The starting design is a 68-residue helical minibinder that lays its first helix across the protein component of ribonuclease P from Synechococcus sp. All structures and binding effects described here are computed, not measured.

Target sequence: MALPRCHRLRQRDRFPALYRGGRKLSTPSLLLRWLPQAEIESVNESRFAIVISLKVHKRAVRRNRLRRRLQAALLRLRDRLRPGFDGLLTVKPGLDLDTSTSQFLQELEDLLTRAEIIHGRQ

Starting design: SEEERKFKQFFADYYWSQMEQMLEEYETPYAAEAAAVKEEFIAALEKDPNMSVATQIKYFSMFKKLFQ

The predicted pose of the binder on its target:
């Protein structure tokens, strides 16, 4: 359920670049900020961080449930991920709190296809 | 400026999301202490929504030490 290490964005200095200079795409529940990775001499798997504000829900149990569902949706797309991108995925306030993994999968597939981070369906 | 305020708020959202993720995904003999640091951070943010990034990093560093 948790993202593998190779897909985790952990580099603190990438967040200002992604927040201030990242390209942005939205769905009803999600905002993606993304950029090509800065590393030139190596090819890395695309890396993501998930951000869920307290404004989404006041209880941590509910925020953790949404995060797990989003992580599961992202893992189902893993084999289609192109390498070389860093992304921030923000869960929007006002989303349907019962948003299923299947709903997140549809929205995430749309975002990543539009960003050209995954291949479209064959 | 308004952009700096939004950036500080985004950093705060990122850090408490990371704290919650770590508490769920990693085991520590100090889980109660780590949860207390997270709650202290959130309470401090509620009192000072314009908390500096340096102060946020200090809270996160205190939190991370409990997962060594």
């Amino acid at each position: 359920m948790a993202l593998p290490r190779c897909h985790r964005l952990r580099q603190r200095d990438r967040f200002p670049a992604l927040y201030r200079g990242g390209r942005k795409l939205s769905t009803p529940s999600l905002l993606l900020r993304w950029l090509p990775q800065a590393e030139i001499e190596s090819v890395n798997e695309s890396r993501f961080a998930i951000v869920i504000s307290l404004k989404v829900h006041k209880r941590a149990v509910r925020r953790n449930r949404l995060r797990r569902r989003l992580q599961a949706a992202l893992l189902r797309l893993r084999d289609r991920l192109r390498p070389g991108f860093d992304g921030l995925l923000t869960v929007k306030p006002g989303l349907d709190l019962d948003t299923s993994t299947s709903q997140f999968l549809q929205e995430l597939e749309d975002l990543l296809t539009r960003a050209e981070i995954i291949h479209g369906r064959q | 400026s308004e952009e700096e305020r939004k950036f500080k708020q985004f950093f705060a959202d990122y850090y408490w999301s990371q704290m919650e993720q770590m508490l769920e995904e990693y085991e520590t003999p100090y889980a109660a202490e780590a949860a207390a640091v997270k709650e202290e951070f959130i309470a401090a943010l509620e009192k000072d929504p314009n908390m500096s990034v340096a102060t946020q990093i200090k809270y996160f560093s205190m939190f991370k030490k409990l997962f060594q």

Early in that helix, binder Phe7, Phe10 and Tyr14 cover a largely hydrophobic target patch that includes Phe15, Pro16, Tyr19, Val51 and Leu88. Midway, binder Trp16 and Ser17 hydrogen-bond to the backbone of target Ile52. Further along, binder Glu20, Glu24 and Glu25 pair with target arginines. Each mutant is compared with the parent sequence, the best design up to that point.

## Mutant 1: E20D+I57E

Should the binder carry E20D+I57E, its predicted affinity rises. The shorter Asp20 keeps the salt bridge to target Arg63, while Glu57, on the third helix, forms one with target Arg12, which isoleucine only rested against. The added charge pair may help, although the two effects cannot be separated. This mutant becomes the parent sequence.

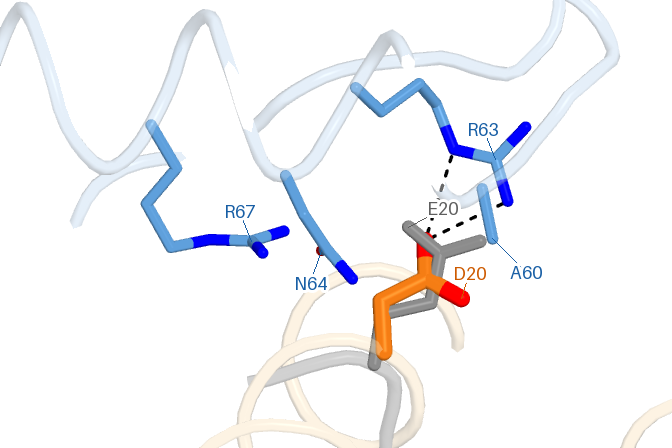
E20D beside target Arg63, Asn64 and Arg67, with the old side chain gray, the new one orange and target residues blue. Here and below, any dashes link polar atoms that lie close in one sampled model; the discussion ignores those that don't recur across predictions.

## Mutant 2: W16D+E24D

W16D+E24D amounts to a predicted improvement. Binder position 16 trades contacts with target Ile52, Ser53 and Leu54 for a salt bridge to Arg63, and Asp24 retains the bridge to target Arg68. Extra negative charge plausibly suits this basic surface. Both mutations are carried forward.

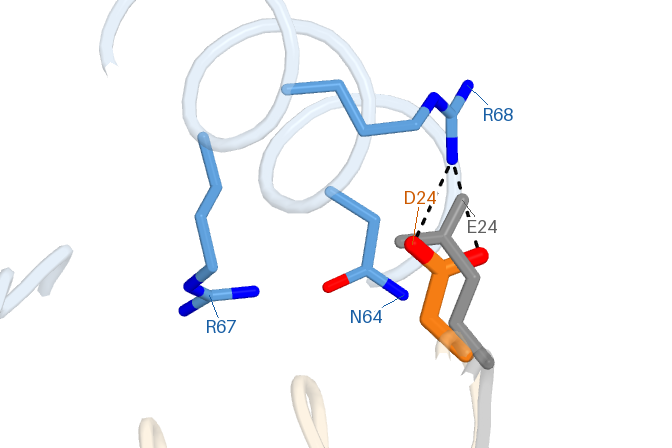
E24D near target Asn64, Arg67 and Arg68.

## Mutant 3: E25D+K38A

Were the binder to take on E25D+K38A, the expected result would be a large loss of binding. In the parent sequence, Glu25 engages target Arg8 and Gln71, while Lys38 lies near the like-charged target Arg63. The mutant cannot be placed reliably, leaving the cause unresolved.

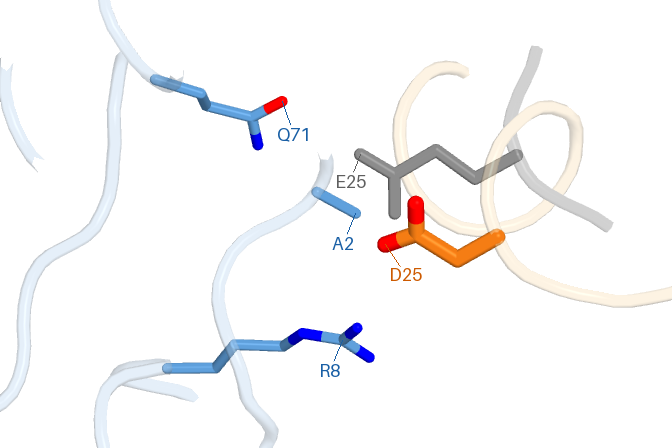
E25D with target Ala2, Arg8 and Gln71.

## Mutant 4: D13Y

In the presence of D13Y, modelled binding appears diminished. Tyrosine preserves the aspartate's contact with target Ser53 and adds packing and a hydrogen bond with target Lys55, so the contacts do not explain the decline.

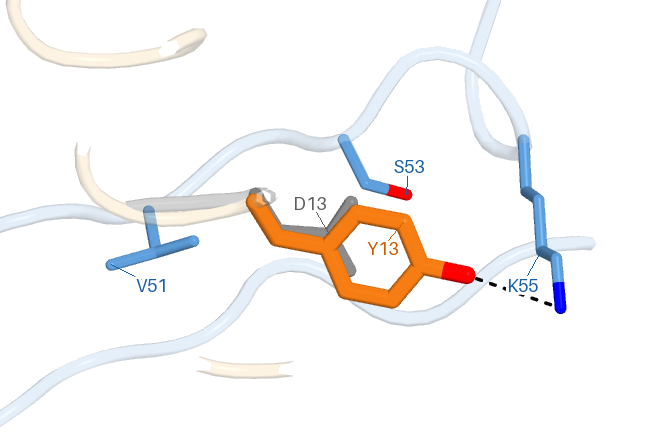
D13Y beside target Val51, Ser53 and Lys55.

## Mutant 5: D20A

With D20A, the predicted complex seems much more loosely bound. The salt bridge to target Arg63 disappears, and alanine offers only a backbone hydrogen bond to target Asn64. This suggests that the charge pair is an important anchor.

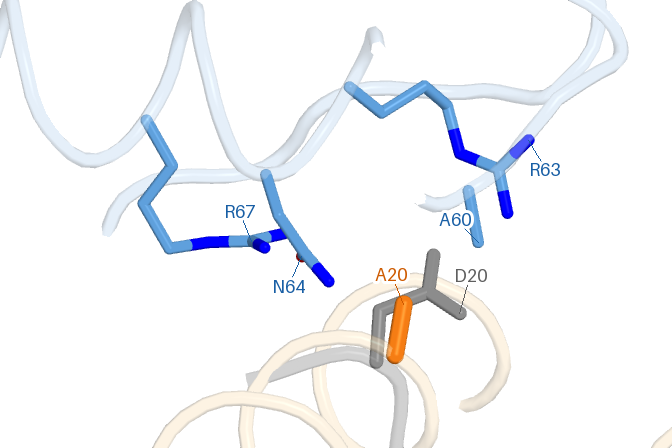
D20A among target Ala60, Arg63, Asn64 and Arg67.

## Mutant 6: D13G

Should the binder carry D13G, its computed affinity falls sharply. Glycine gives up the contact with target Ser53 and merely grazes target Val51. Its flexibility may also destabilize the binding helix.

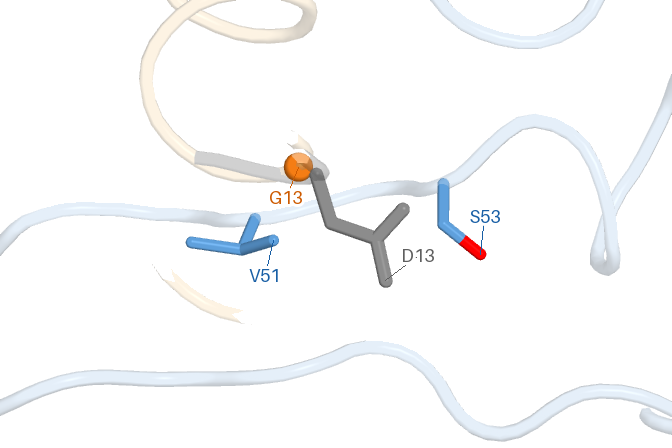
D13G near target Val51 and Ser53.

## Mutant 7: E25P

E25P is a major predicted setback. The links to target Arg8 and Gln71 vanish, the binder shifts, and its Tyr26 also loses a hydrogen bond to that arginine. Proline has neither a charge nor a backbone amide hydrogen, and may distort the end of the helix.

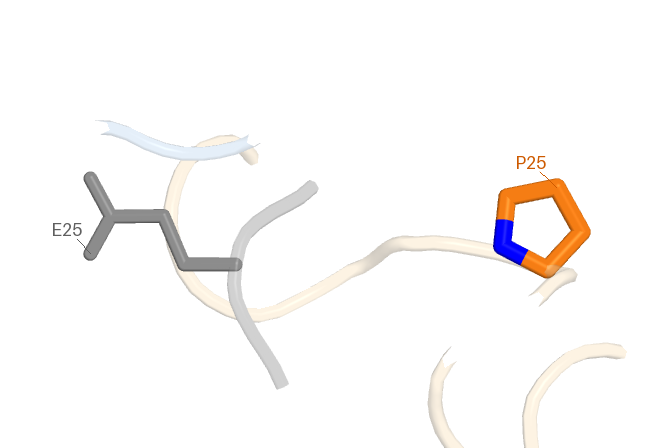
E25P, with the old binder superimposed on the new pose and no target residue near enough to draw.

## Mutant 8: D13K

Were the binder to adopt D13K, much of its predicted binding would be lost. No dependable arrangement emerges once lysine replaces the aspartate beside target Ser53. Repulsion from this strongly basic target is a possible reason.

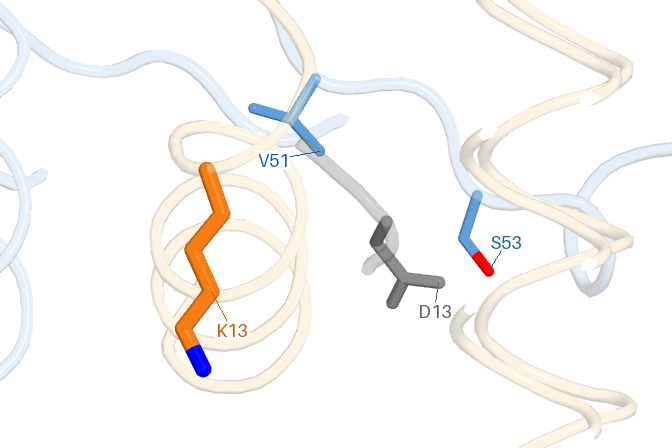
D13K overlaid on the earlier design's pose, with target Val51 and Ser53.

## Mutant 9: S17W+Q21W

In the presence of S17W+Q21W, computed binding appears greatly diminished. In the parent sequence, Ser17 hydrogen-bonds to target Arg67 and the backbone of target Ile50 and Ile52, while Gln21 leans on the same arginine. Two bulky rings probably crowd this close approach, though the mutant's placement is uncertain.

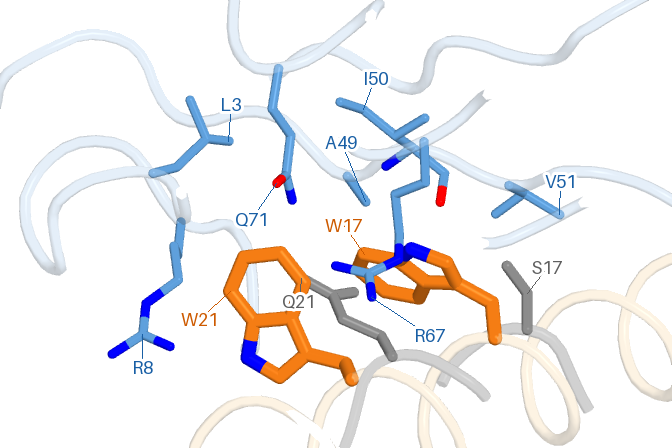
S17W+Q21W with target Arg8, Ile50, Val51, Arg67 and Gln71.

## Mutant 10: K6G+E25D

With K6G+E25D, the modelled complex seems far looser. Binder Gly6 makes a backbone hydrogen bond to target Tyr19, which lysine only brushed. Asp25 leaves target Arg8 and Gln71 for Arg67, and binder Ser17 loses its bonds to target Ile50 and Arg67. The shorter acid may lack reach, but glycine could also weaken the helix.

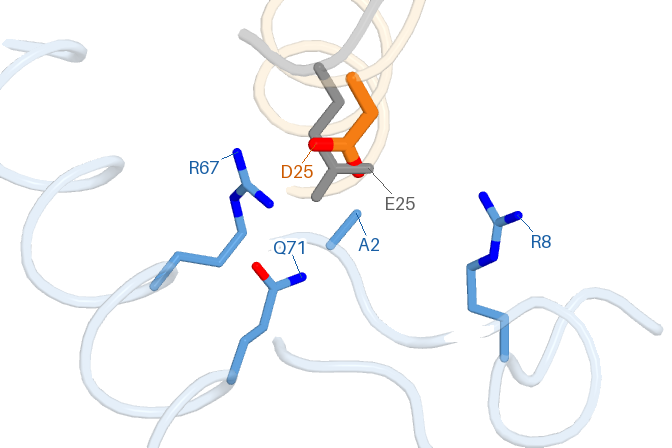
E25D with target Ala2, Arg8, Arg67 and Gln71.

## Mutant 11: Y26L

Should the binder carry Y26L, its predicted affinity holds roughly steady. This loop position loses its hydrogen bond to target Arg8, while binder Glu57 gains packing against target Arg12. The tyrosine's bond seems dispensable, but the mutation is not retained.

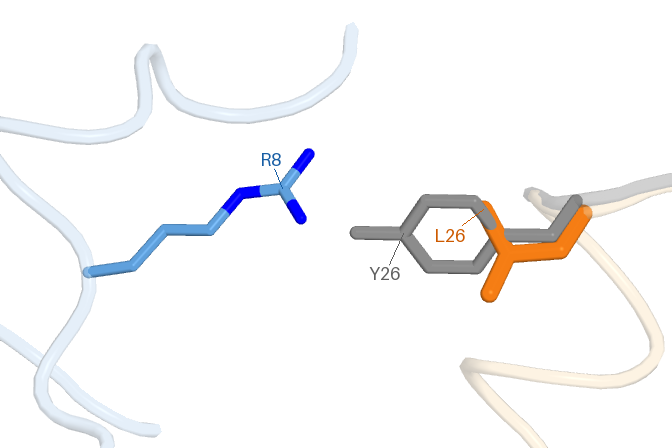
Y26L near target Arg8.

## Mutant 12: E25V

For E25V, the prediction is a setback. Valine cannot reproduce the salt bridge to target Arg8 or the hydrogen bond to Gln71, and scarcely reaches target Met1 and Ala2. A long acidic side chain appears to fit better.

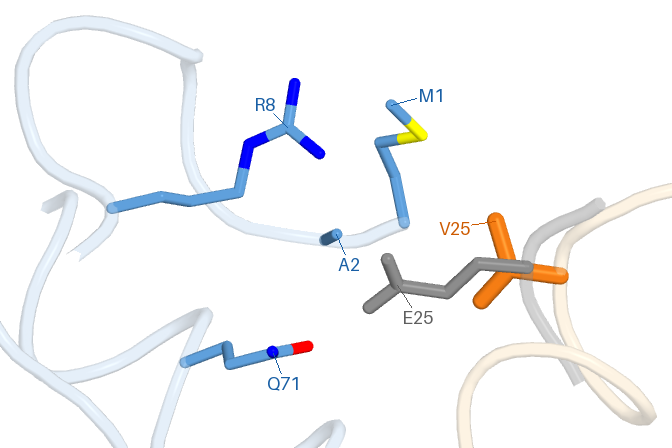
E25V with target Met1, Ala2, Arg8 and Gln71.

## Mutant 13: D13S+S17Q

Were the binder to take on D13S+S17Q, a severe loss of binding would be expected. The pair removes a charge beside target Ser53 and lengthens the side chain that bonds to the target backbone. Without a reliable model of the complex, neither can be singled out.

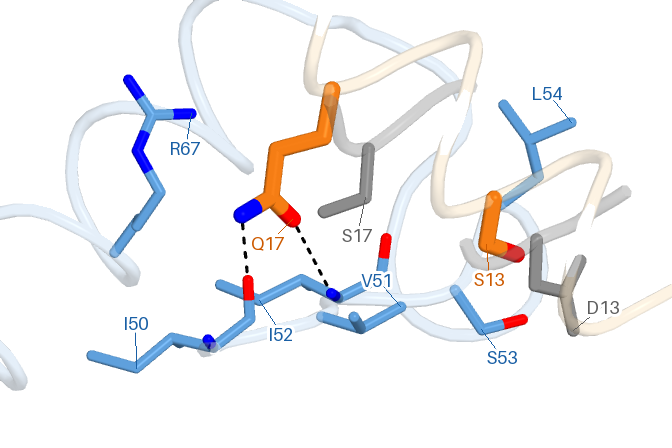
D13S+S17Q with target Ile50, Ile52, Ser53 and Arg67.

## Mutant 14: S17Y+Q21E

In the presence of S17Y+Q21E, predicted binding appears much weaker. Binder Tyr17 replaces serine's hydrogen bonds with packing against target Ala49, Ile50, Val51 and Arg67, and binder Glu21 reaches target Arg8 and Gln71. The binder moves, perhaps to accommodate the ring, and its Asp20 loses the bridge to target Arg63.

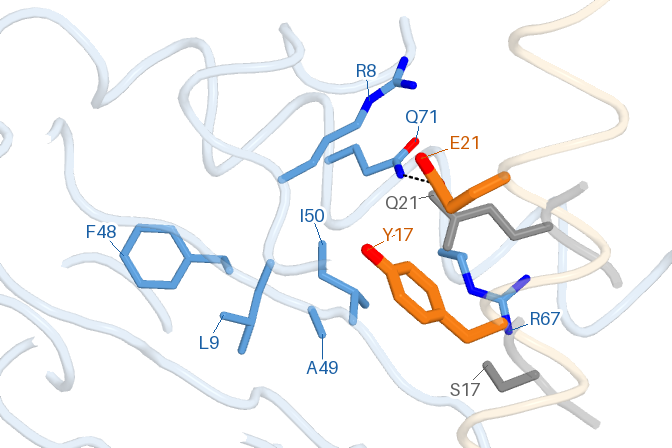
S17Y+Q21E with target Arg8, Ala49, Ile50, Arg67 and Gln71.

## Mutant 15: Y14V

With Y14V, the modelled complex seems more tightly bound. Valine stays against target Phe15 but releases Val51. Binder Phe10 now also meets target Phe15, and binder Glu57 settles against target Arg12. The smaller residue may let its neighbours fit more closely, and it joins the parent sequence.

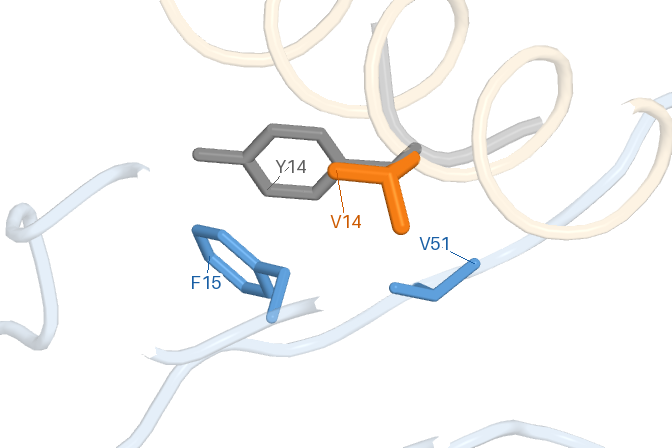
Y14V beside target Phe15 and Val51.

## Mutant 16: D13T+D20W

Should the binder carry D13T+D20W, its expected affinity drops steeply. The acids facing target Ser53 and Arg63 are both removed, and no trustworthy placement results. This agrees with the single mutations at each position.

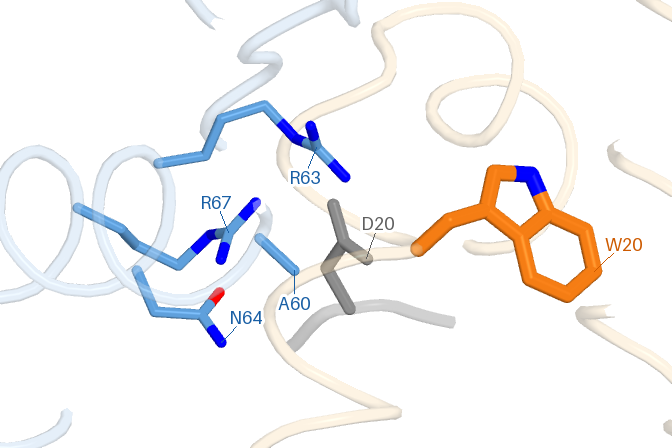
D20W overlaid on the earlier design's pose, with target Arg63, Asn64 and Arg67.

## Mutant 17: F10L

F10L is a large computed setback. Phenylalanine spans target Phe15, Tyr19 and Leu88, whereas leucine reaches only Tyr19, suggesting that the patch needs the broad ring. Binder Glu25 also loses its hydrogen bond to target Gln71.

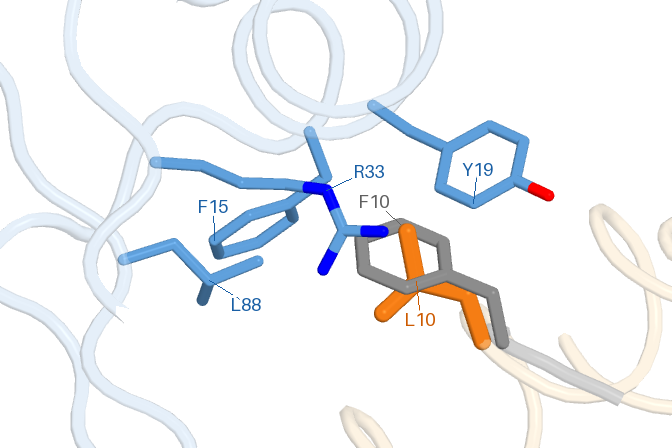
F10L among target Phe15, Tyr19, Arg33 and Leu88.

## Mutant 18: D16I

Were the binder to adopt D16I, predicted binding would improve. In the current parent sequence, Asp16 only skims target Leu54 and Arg63, whereas isoleucine sits against Leu54. This hydrophobic contact apparently outweighs binder Ser17's reduced contact with target Ile50, Val51 and Arg67. The mutation is kept.

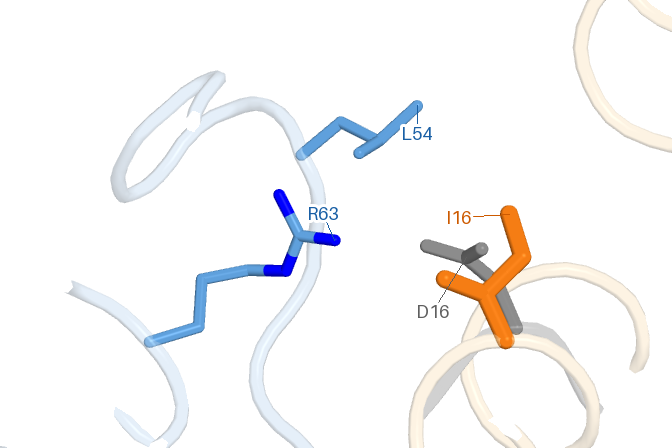
D16I near target Leu54 and Arg63.

## The final design and the target's preferences

The best design is mutant 18, which carries Y14V+W16I+E20D+E24D+I57E relative to the start. It is predicted to bind far better than the starting design, through a confidently modelled interface.

Final sequence: SEEERKFKQFFADVYISQMDQMLDEYETPYAAEAAAVKEEFIAALEKDPNMSVATQEKYFSMFKKLFQ

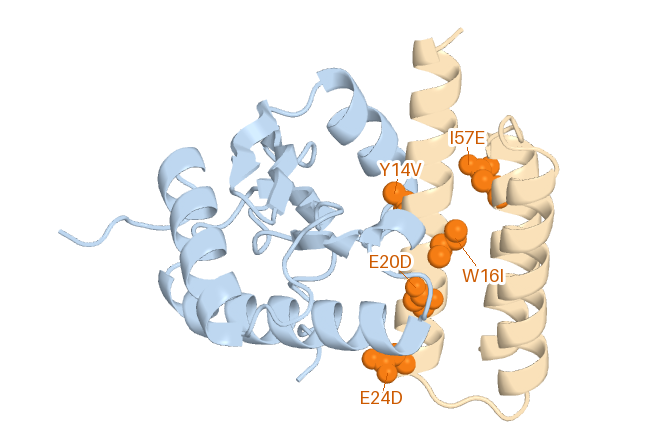
The final complex, with the target pale blue, the binder pale orange and side chains that differ from the start as orange spheres.

The predictions favor a helix that is hydrophobic at one end of its binding face and acidic at the other. Binder Phe7, Phe10 and Phe11 cover the patch around target Phe15 and Tyr19, with phenylalanine preferred to leucine at position 10. Aliphatic side chains suit binder positions 14 and 16, against target Phe15 and Leu54 respectively. In the middle, the binder fares best with Asp13 beside target Ser53 and a small, hydrogen-bonding Ser17 against the backbone of target Ile52.

At the acidic end, the favored pairs are binder Asp20 with target Arg63, and binder Glu25 with target Arg8 and Gln71. Binder Asp24 and Glu57, near target Arg68 and Arg12, have support only from paired mutations. The predictions argue against replacing the acids at binder positions 13, 20 and 25, and against glycine or proline in the binding helix. Larger residues at position 17 also look unfavorable, although each is tested only alongside a second mutation.